# Changing a nanobody against a Dictyostelia BolA family protein

The target, a BolA family protein from Dictyostelia: MVITTQILESRLKETFKDEKDKITIEDLSGGCGAKFQIIIGSDQFTGLGLLERHRLVNNLISDFMNDIHAVQLKTWTLSQYDEKIKQL

The starting nanobody (both chains numbered sequentially): EVQLVESGGGLVQPGGSLRLSCAASGGTISNSLVGWFRQAPGKEREFVAAILTRYGAPAYADSVKGRFTISADNSKNTAYLQMNSLKPEDTAVYYCAKWRFGNSYDWGQGTLVTVSS

Structure prediction before any mutation:
Amino acid sequence: MVITTQILESRLKETFKDEKDKITIEDLSGGCGAKFQIIIGSDQFTGLGLLERHRLVNNLISDFMNDIHAVQLKTWTLSQYDEKIKQL
Amino acid sequence: EVQLVESGGGLVQPGGSLRLSCAASGGTISNSLVGWFRQAPGKEREFVAAILTRYGAPAYADSVKGRFTISADNSKNTAYLQMNSLKPEDTAVYYCAKWRFGNSYDWGQGTLVTVSS
């Protein structure tokens, strides 16, 4: 099965439903569905450490991971977006 | 891998304006984190602005807030930096960049902005 950005977004929106939430997914494998970069901005991450945030997201997409070679996650609160971008 | 080409740099007087363009090819930037950085002679490259192109959600360095506006036109696969109220300290080579896997960027070649009377 070829995993698309639309498939991943639909899954993530089941949890990140707030109109203020931001989900950015890029297929870095030229549309082959092998490598994705995911940025999620949500206040649902407030109070969670980095490992907890990544565990949450990884659990949501775990059933796709047999079809994906690599995923890079950025999991920010909405307020962290400005700070984290400056540190890239 | 995406190729980025900056344009729009030049010589401008203090208080003037310039609009920089970053045209992308070899891939789309419509679902990307795209940014502008600058490097003045003898200084380290510094962050200027970035945008999540899908949402039009910008972030700015404190030194440019209120003066610079980053935007993207996804139909043209191009990001822009509108620079107003330019100061001599804004003089630098401006680079467009797109965030890649592994916390690296695809970089453009740069466009020179000189602010001098």

All structures and outcomes here are model predictions rather than experimental results.

## Mutant 1: W99->P, S104->R

Placing W99->P and S104->R in the starting design's CDR3 shifted predicted binding favorably. W99 had rested against target Q37, I39, Q72 and K74, whereas proline only grazed Q37, and binder R100 lost its backbone hydrogen bond there. Neither residue at 104 held a steady contact. The contacts don't explain the gain, though proline may have stiffened the loop. Both changes were kept.

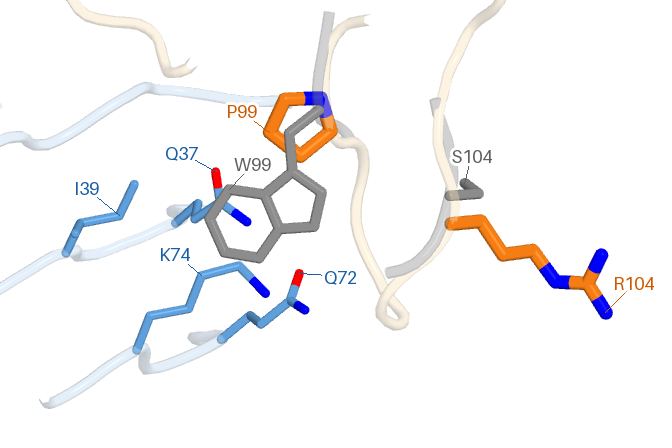
W99->P and S104->R with target Q37, I39, Q72 and K74; old side chains are gray, new ones orange and target residues blue. The close-ups each come from a single predicted structure, whose polar contacts are dashed; the text goes by what most predictions agree on, which may be fewer bonds.

## Mutant 2: G35->R, L52->D, R54->K, Y105->T

The predicted interaction benefited greatly from G35->R, L52->D, R54->K and Y105->T. In CDR1, R35 hydrogen-bonded to the backbone of target I85 and Q87, which glycine had not reached. In CDR2, L52 had contacted target Y81, while D52 hydrogen-bonded to both Y81 and T24.

K54 retained the salt bridge to target E9, added a bond to the I23 backbone and shed arginine's close approach to the positive K13. In CDR3, T105 largely gave up tyrosine's contact with target L88. The new polar bonds probably helped, but no single change can be credited. All four were carried forward.

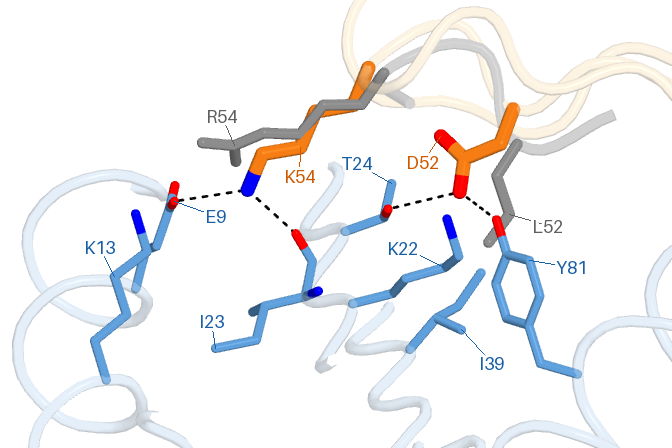
R54->K and L52->D with target E9, K13, I23, T24 and Y81.

## Mutant 3: D52->P, F101->L, G102->L, N103->E

D52->P, F101->L, G102->L and N103->E yielded a binder predicted to grip far less firmly than the best design so far. Proline lost the hydrogen bonds to target T24 and Y81. In CDR3, L101 covered less of the target than phenylalanine, and positions 102 and 103 lost their backbone bonds to target Q72. A salt bridge from E103 to target K74 apparently could not compensate, and the mutant was dropped.

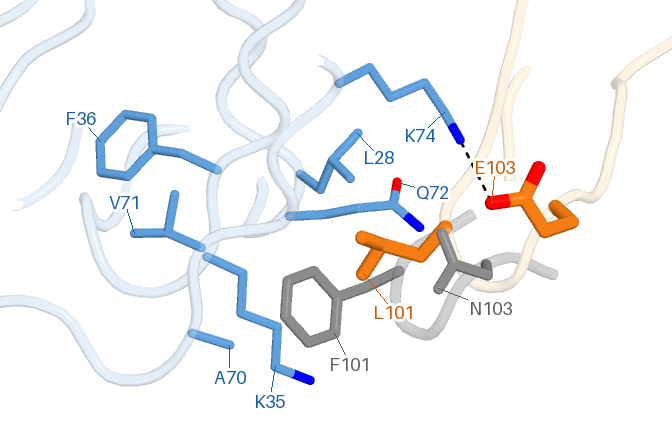
F101->L and N103->E with target L28, K35, A70, Q72 and K74.

## Mutant 4: L33->K, R35->L, F101->I, N103->S

Together, L33->K, R35->L, F101->I and N103->S shifted predicted binding sharply for the worse. No reliable pose emerged, so explanations rest on the old contacts. Lysine put a charge where CDR1's L33 had met the hydrophobic target residues I39 and I85, and leucine could not make R35's hydrogen bonds. The CDR3 changes also shrank side chains that had engaged the target. None was kept.

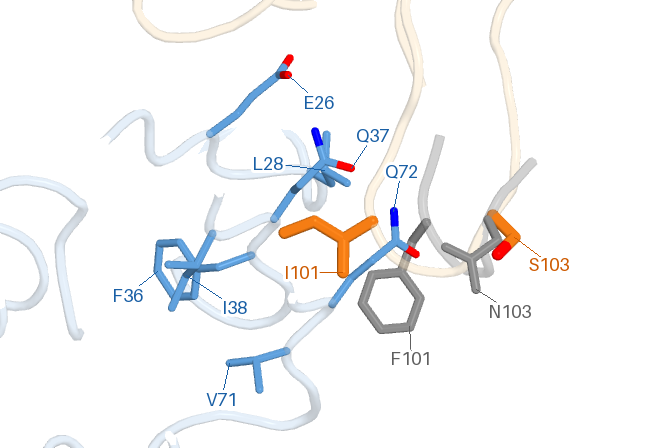
F101->I and N103->S laid onto the earlier design's pose, with target L28, Q37, V71 and Q72.

## Mutant 5: Y55->W

The modelled interaction suffered with Y55->W in CDR2. Tryptophan still lay against target K22 and I23, but hydrogen-bonded to T24 instead of the I23 backbone. Binder K54 lost its own bond to that backbone too, suggesting that the larger ring nudged the loop out of place. Tyrosine stayed.

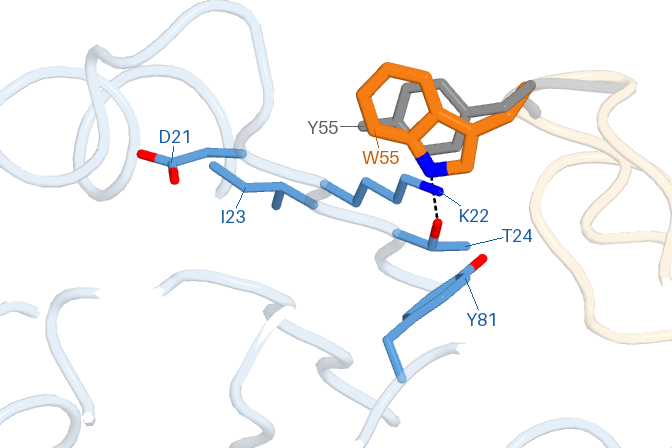
Y55->W with target K22, I23 and T24.

## Mutant 6: F101->L

F101->L alone gave a weaker predicted grip than the best design so far. Leucine still reached target L28, K35 and Q72 but no longer A70 or V71, and binder S32 lost its hydrogen bond to target E26. A broad ring seems to span this stretch of strand better in this CDR3, so phenylalanine remained.

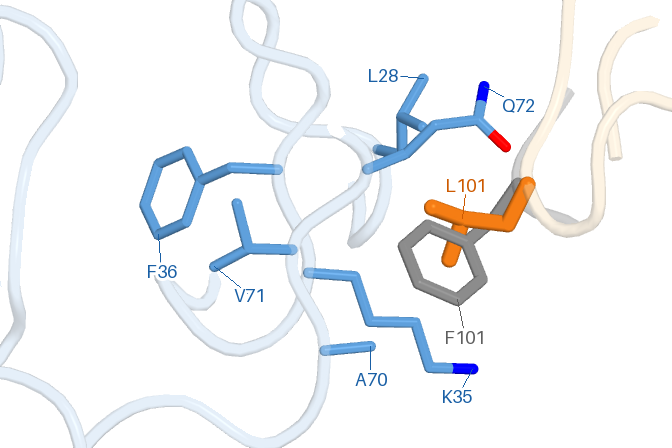
F101->L with target L28, K35, A70, V71 and Q72.

## Mutant 7: S32->N, A50->H, K54->M, F101->G

Introducing S32->N, A50->H, K54->M and F101->G was highly unfavorable to predicted binding, and the complex could not be modelled with confidence. Glycine removed the ring at 101, and methionine removed the charge paired with target E9. Asparagine altered target E26's hydrogen-bond partner, while histidine added bulk near target I85. Any of these could have contributed, and all were discarded.

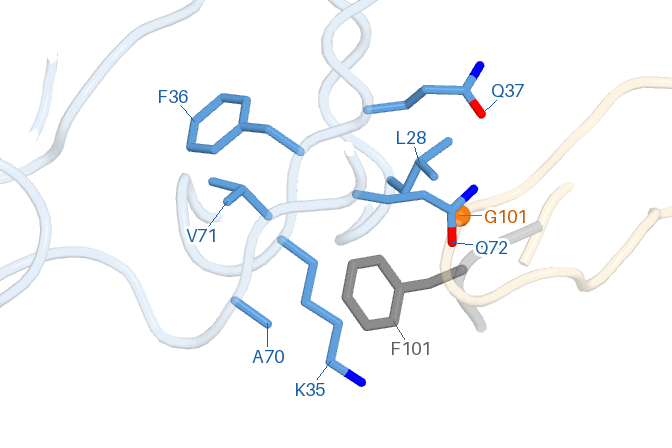
F101->G laid onto the earlier design's pose, with target L28, K35, A70, V71 and Q72.

## Mutant 8: S32->T

The predicted interaction improved with S32->T in CDR1. Threonine preserved serine's hydrogen bond to target E26 and also nestled against that residue, while binder R35 gained contact with target Q87. The extra methyl group probably tightened the fit without sacrificing the hydroxyl. This became the best design so far.

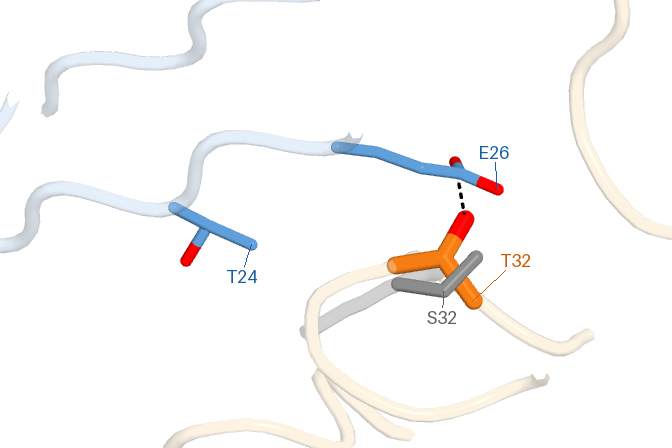
S32->T with target T24 and E26.

## Mutant 9: D52->E

D52->E produced a binder expected to hold the target less firmly. Glutamate kept the hydrogen bond to target Y81 but lost T24 and leaned against K22, and binder K54 let go of the I23 backbone. With the charge unchanged, the extra length was the likely problem. Aspartate was retained.

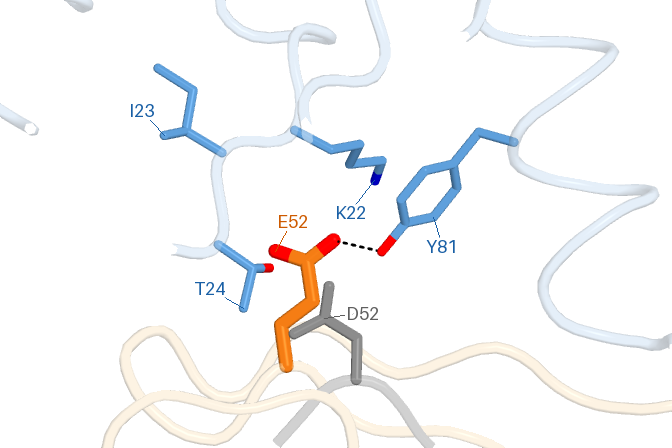
D52->E with target K22, T24 and Y81.

## Mutant 10: D52->T

In the best design so far, D52->T caused a large unfavorable shift in predicted binding. Threonine only brushed target T24 and Y81, bonding to neither, and K54's bond to the target backbone disappeared again. A short carboxylate can accept hydrogen bonds from both target hydroxyls, a role threonine apparently could not fill. The change was rejected.

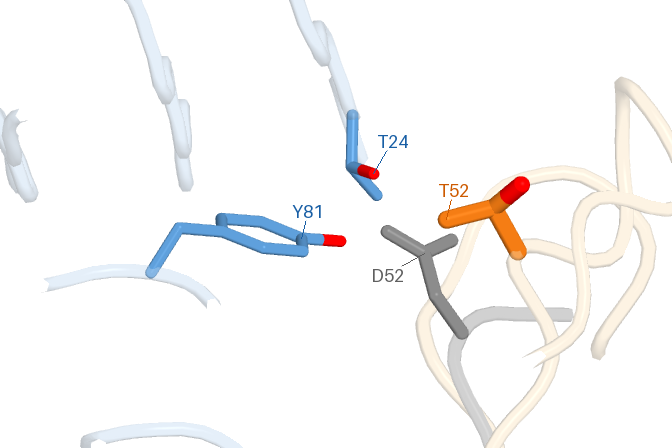
D52->T with target T24 and Y81.

## Mutant 11: R35->M, R100->Y

The computed interaction suffered badly with R35->M and R100->Y, leaving no trustworthy pose. Methionine is long but cannot donate arginine's hydrogen bonds to the backbone of target I85 and Q87. CDR3's R100 had only skimmed target L28 and Q72, making position 35 the likelier cause, though tyrosine's effect was not separated. Neither change was kept.

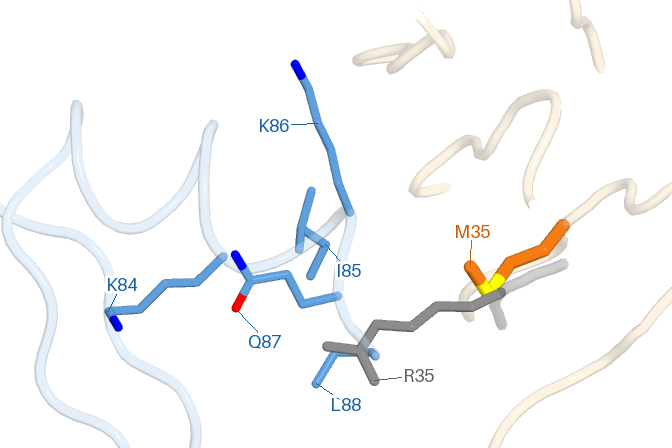
R35->M with target I85, K86, Q87 and L88.

## Mutant 12: R100->T, F101->L

R100->T with F101->L gave about the same predicted grip as the best design so far. Leucine kept target L28 and K35 but lost A70 and Q72. Meanwhile, T100 formed a backbone hydrogen bond to Q72, and binder L33 and T105 gained contact with target W76 and L88, respectively. These additions may have offset the cost leucine showed in mutant 6. The pair was not adopted.

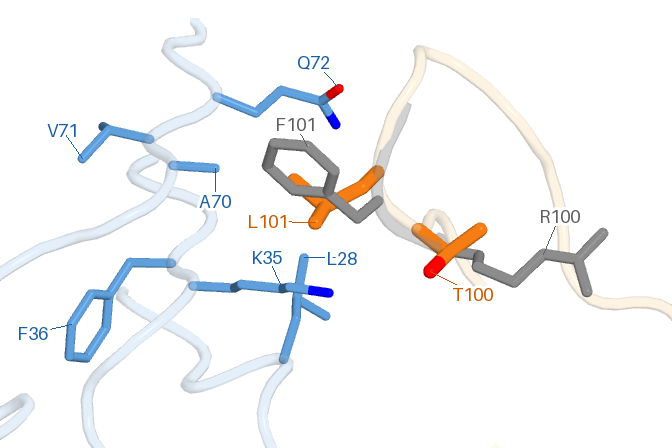
F101->L and R100->T with target L28, K35, A70 and Q72.

## Mutant 13: R35->S, Y55->T, F101->I, N103->M

Combining R35->S, Y55->T, F101->I and N103->M moved predicted binding steeply downward, with no dependable pose. Serine was probably too short to replace R35's backbone bonds. The rings against target K22 and I23 and against L28 and A70 were gone, and methionine lacked the amide suited to target K74. Blame could not be apportioned, and the mutant was set aside.

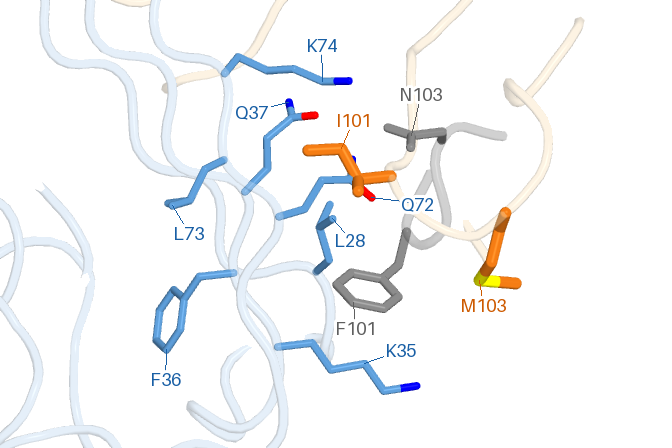
F101->I and N103->M laid onto the earlier design's pose, with target L28, K35, Q72 and K74.

## Mutant 14: D52->S, K54->Y

The predicted interaction deteriorated greatly with D52->S and K54->Y. Serine made only faint contact with target T24 and lost Y81. Tyrosine replaced the salt bridge to target E9 with a hydrogen bond and gave up I23 and T24. Both changes plausibly loosened CDR2's polar network, and neither was carried forward.

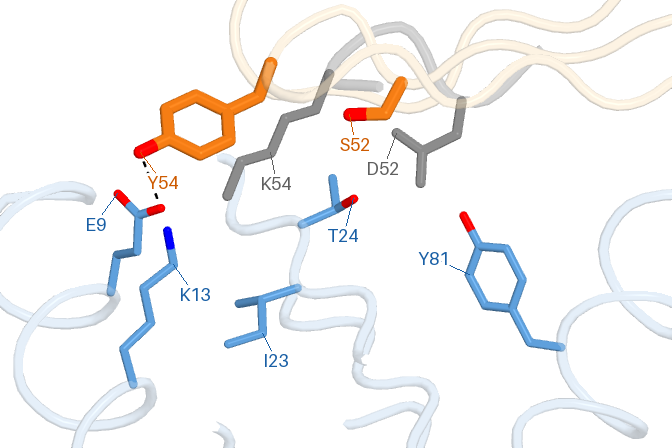
K54->Y and D52->S with target E9, I23, T24 and Y81.

## Mutant 15: N31->S

N31->S in CDR1 yielded a binder predicted to grip about as firmly as the best design so far. Asparagine had lightly touched target T24, I25 and E26, while serine hydrogen-bonded to the I25 backbone. That bond may simply have replaced one to water. Asparagine stayed.

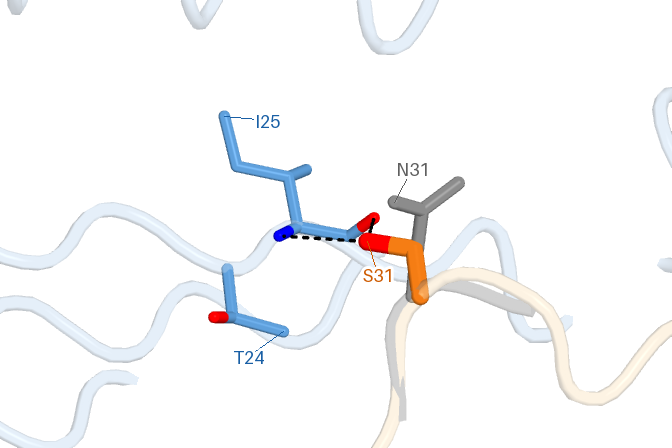
N31->S with target T24 and I25.

## Mutant 16: L33->I, N103->S

L33->I and N103->S left predicted binding roughly where it was. Isoleucine maintained the hydrophobic contact with target I39 and I85 and added L88, while binder R35 moved its backbone bonds to target K86 and L88. Serine lost N103's bonds to target Q72 and K74. Either those bonds mattered little or isoleucine compensated. The pair was not kept.

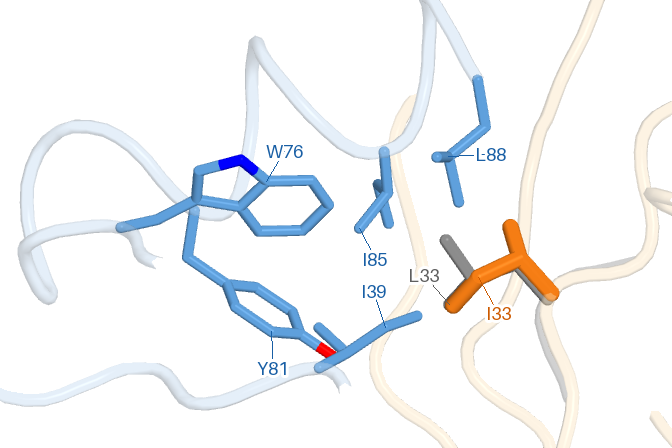
L33->I with target I39, I85 and L88.

## The final design

Mutant 8 was the best overall, carrying S32->T, G35->R, L52->D, R54->K, W99->P, S104->R and Y105->T. Its interface was modelled confidently, and its predicted binding far surpassed the starting design's.

Final sequence: EVQLVESGGGLVQPGGSLRLSCAASGGTISNTLVRWFRQAPGKEREFVAAIDTKYGAPAYADSVKGRFTISADNSKNTAYLQMNSLKPEDTAVYYCAKPRFGNRTDWGQGTLVTVSS

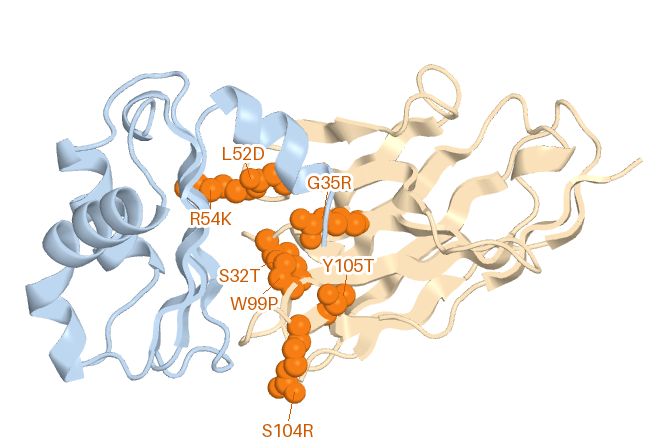
The final complex, with the target pale blue, the binder pale orange and side chains that differ from the start as orange spheres.

## What this target wants

In CDR2, the predictions favored aspartate at 52, linking target T24 and Y81, and tyrosine at 55, against K22 and I23. Glutamate or threonine at 52 and tryptophan at 55 are best avoided. A positive residue at 54 appeared to suit target E9, though it was never changed alone.

In CDR1, they favored threonine at 32 beside target E26, which also formed a salt bridge with binder K98. The better designs had a branched hydrophobic residue at 33 for target I39 and I85, and arginine at 35 for the target's C-terminal backbone. Every mutant that replaced R35 lost its pose, though each carried other changes.

In CDR3, the predictions favored phenylalanine at 101 across target L28, K35, A70 and Q72, with leucine breaking even only alongside T100. Positions 31, 100 and 103 showed some tolerance, and a large aromatic at 99 was unnecessary. Overall, they favored side chains sized to preserve the polar network and the hydrophobic contacts together.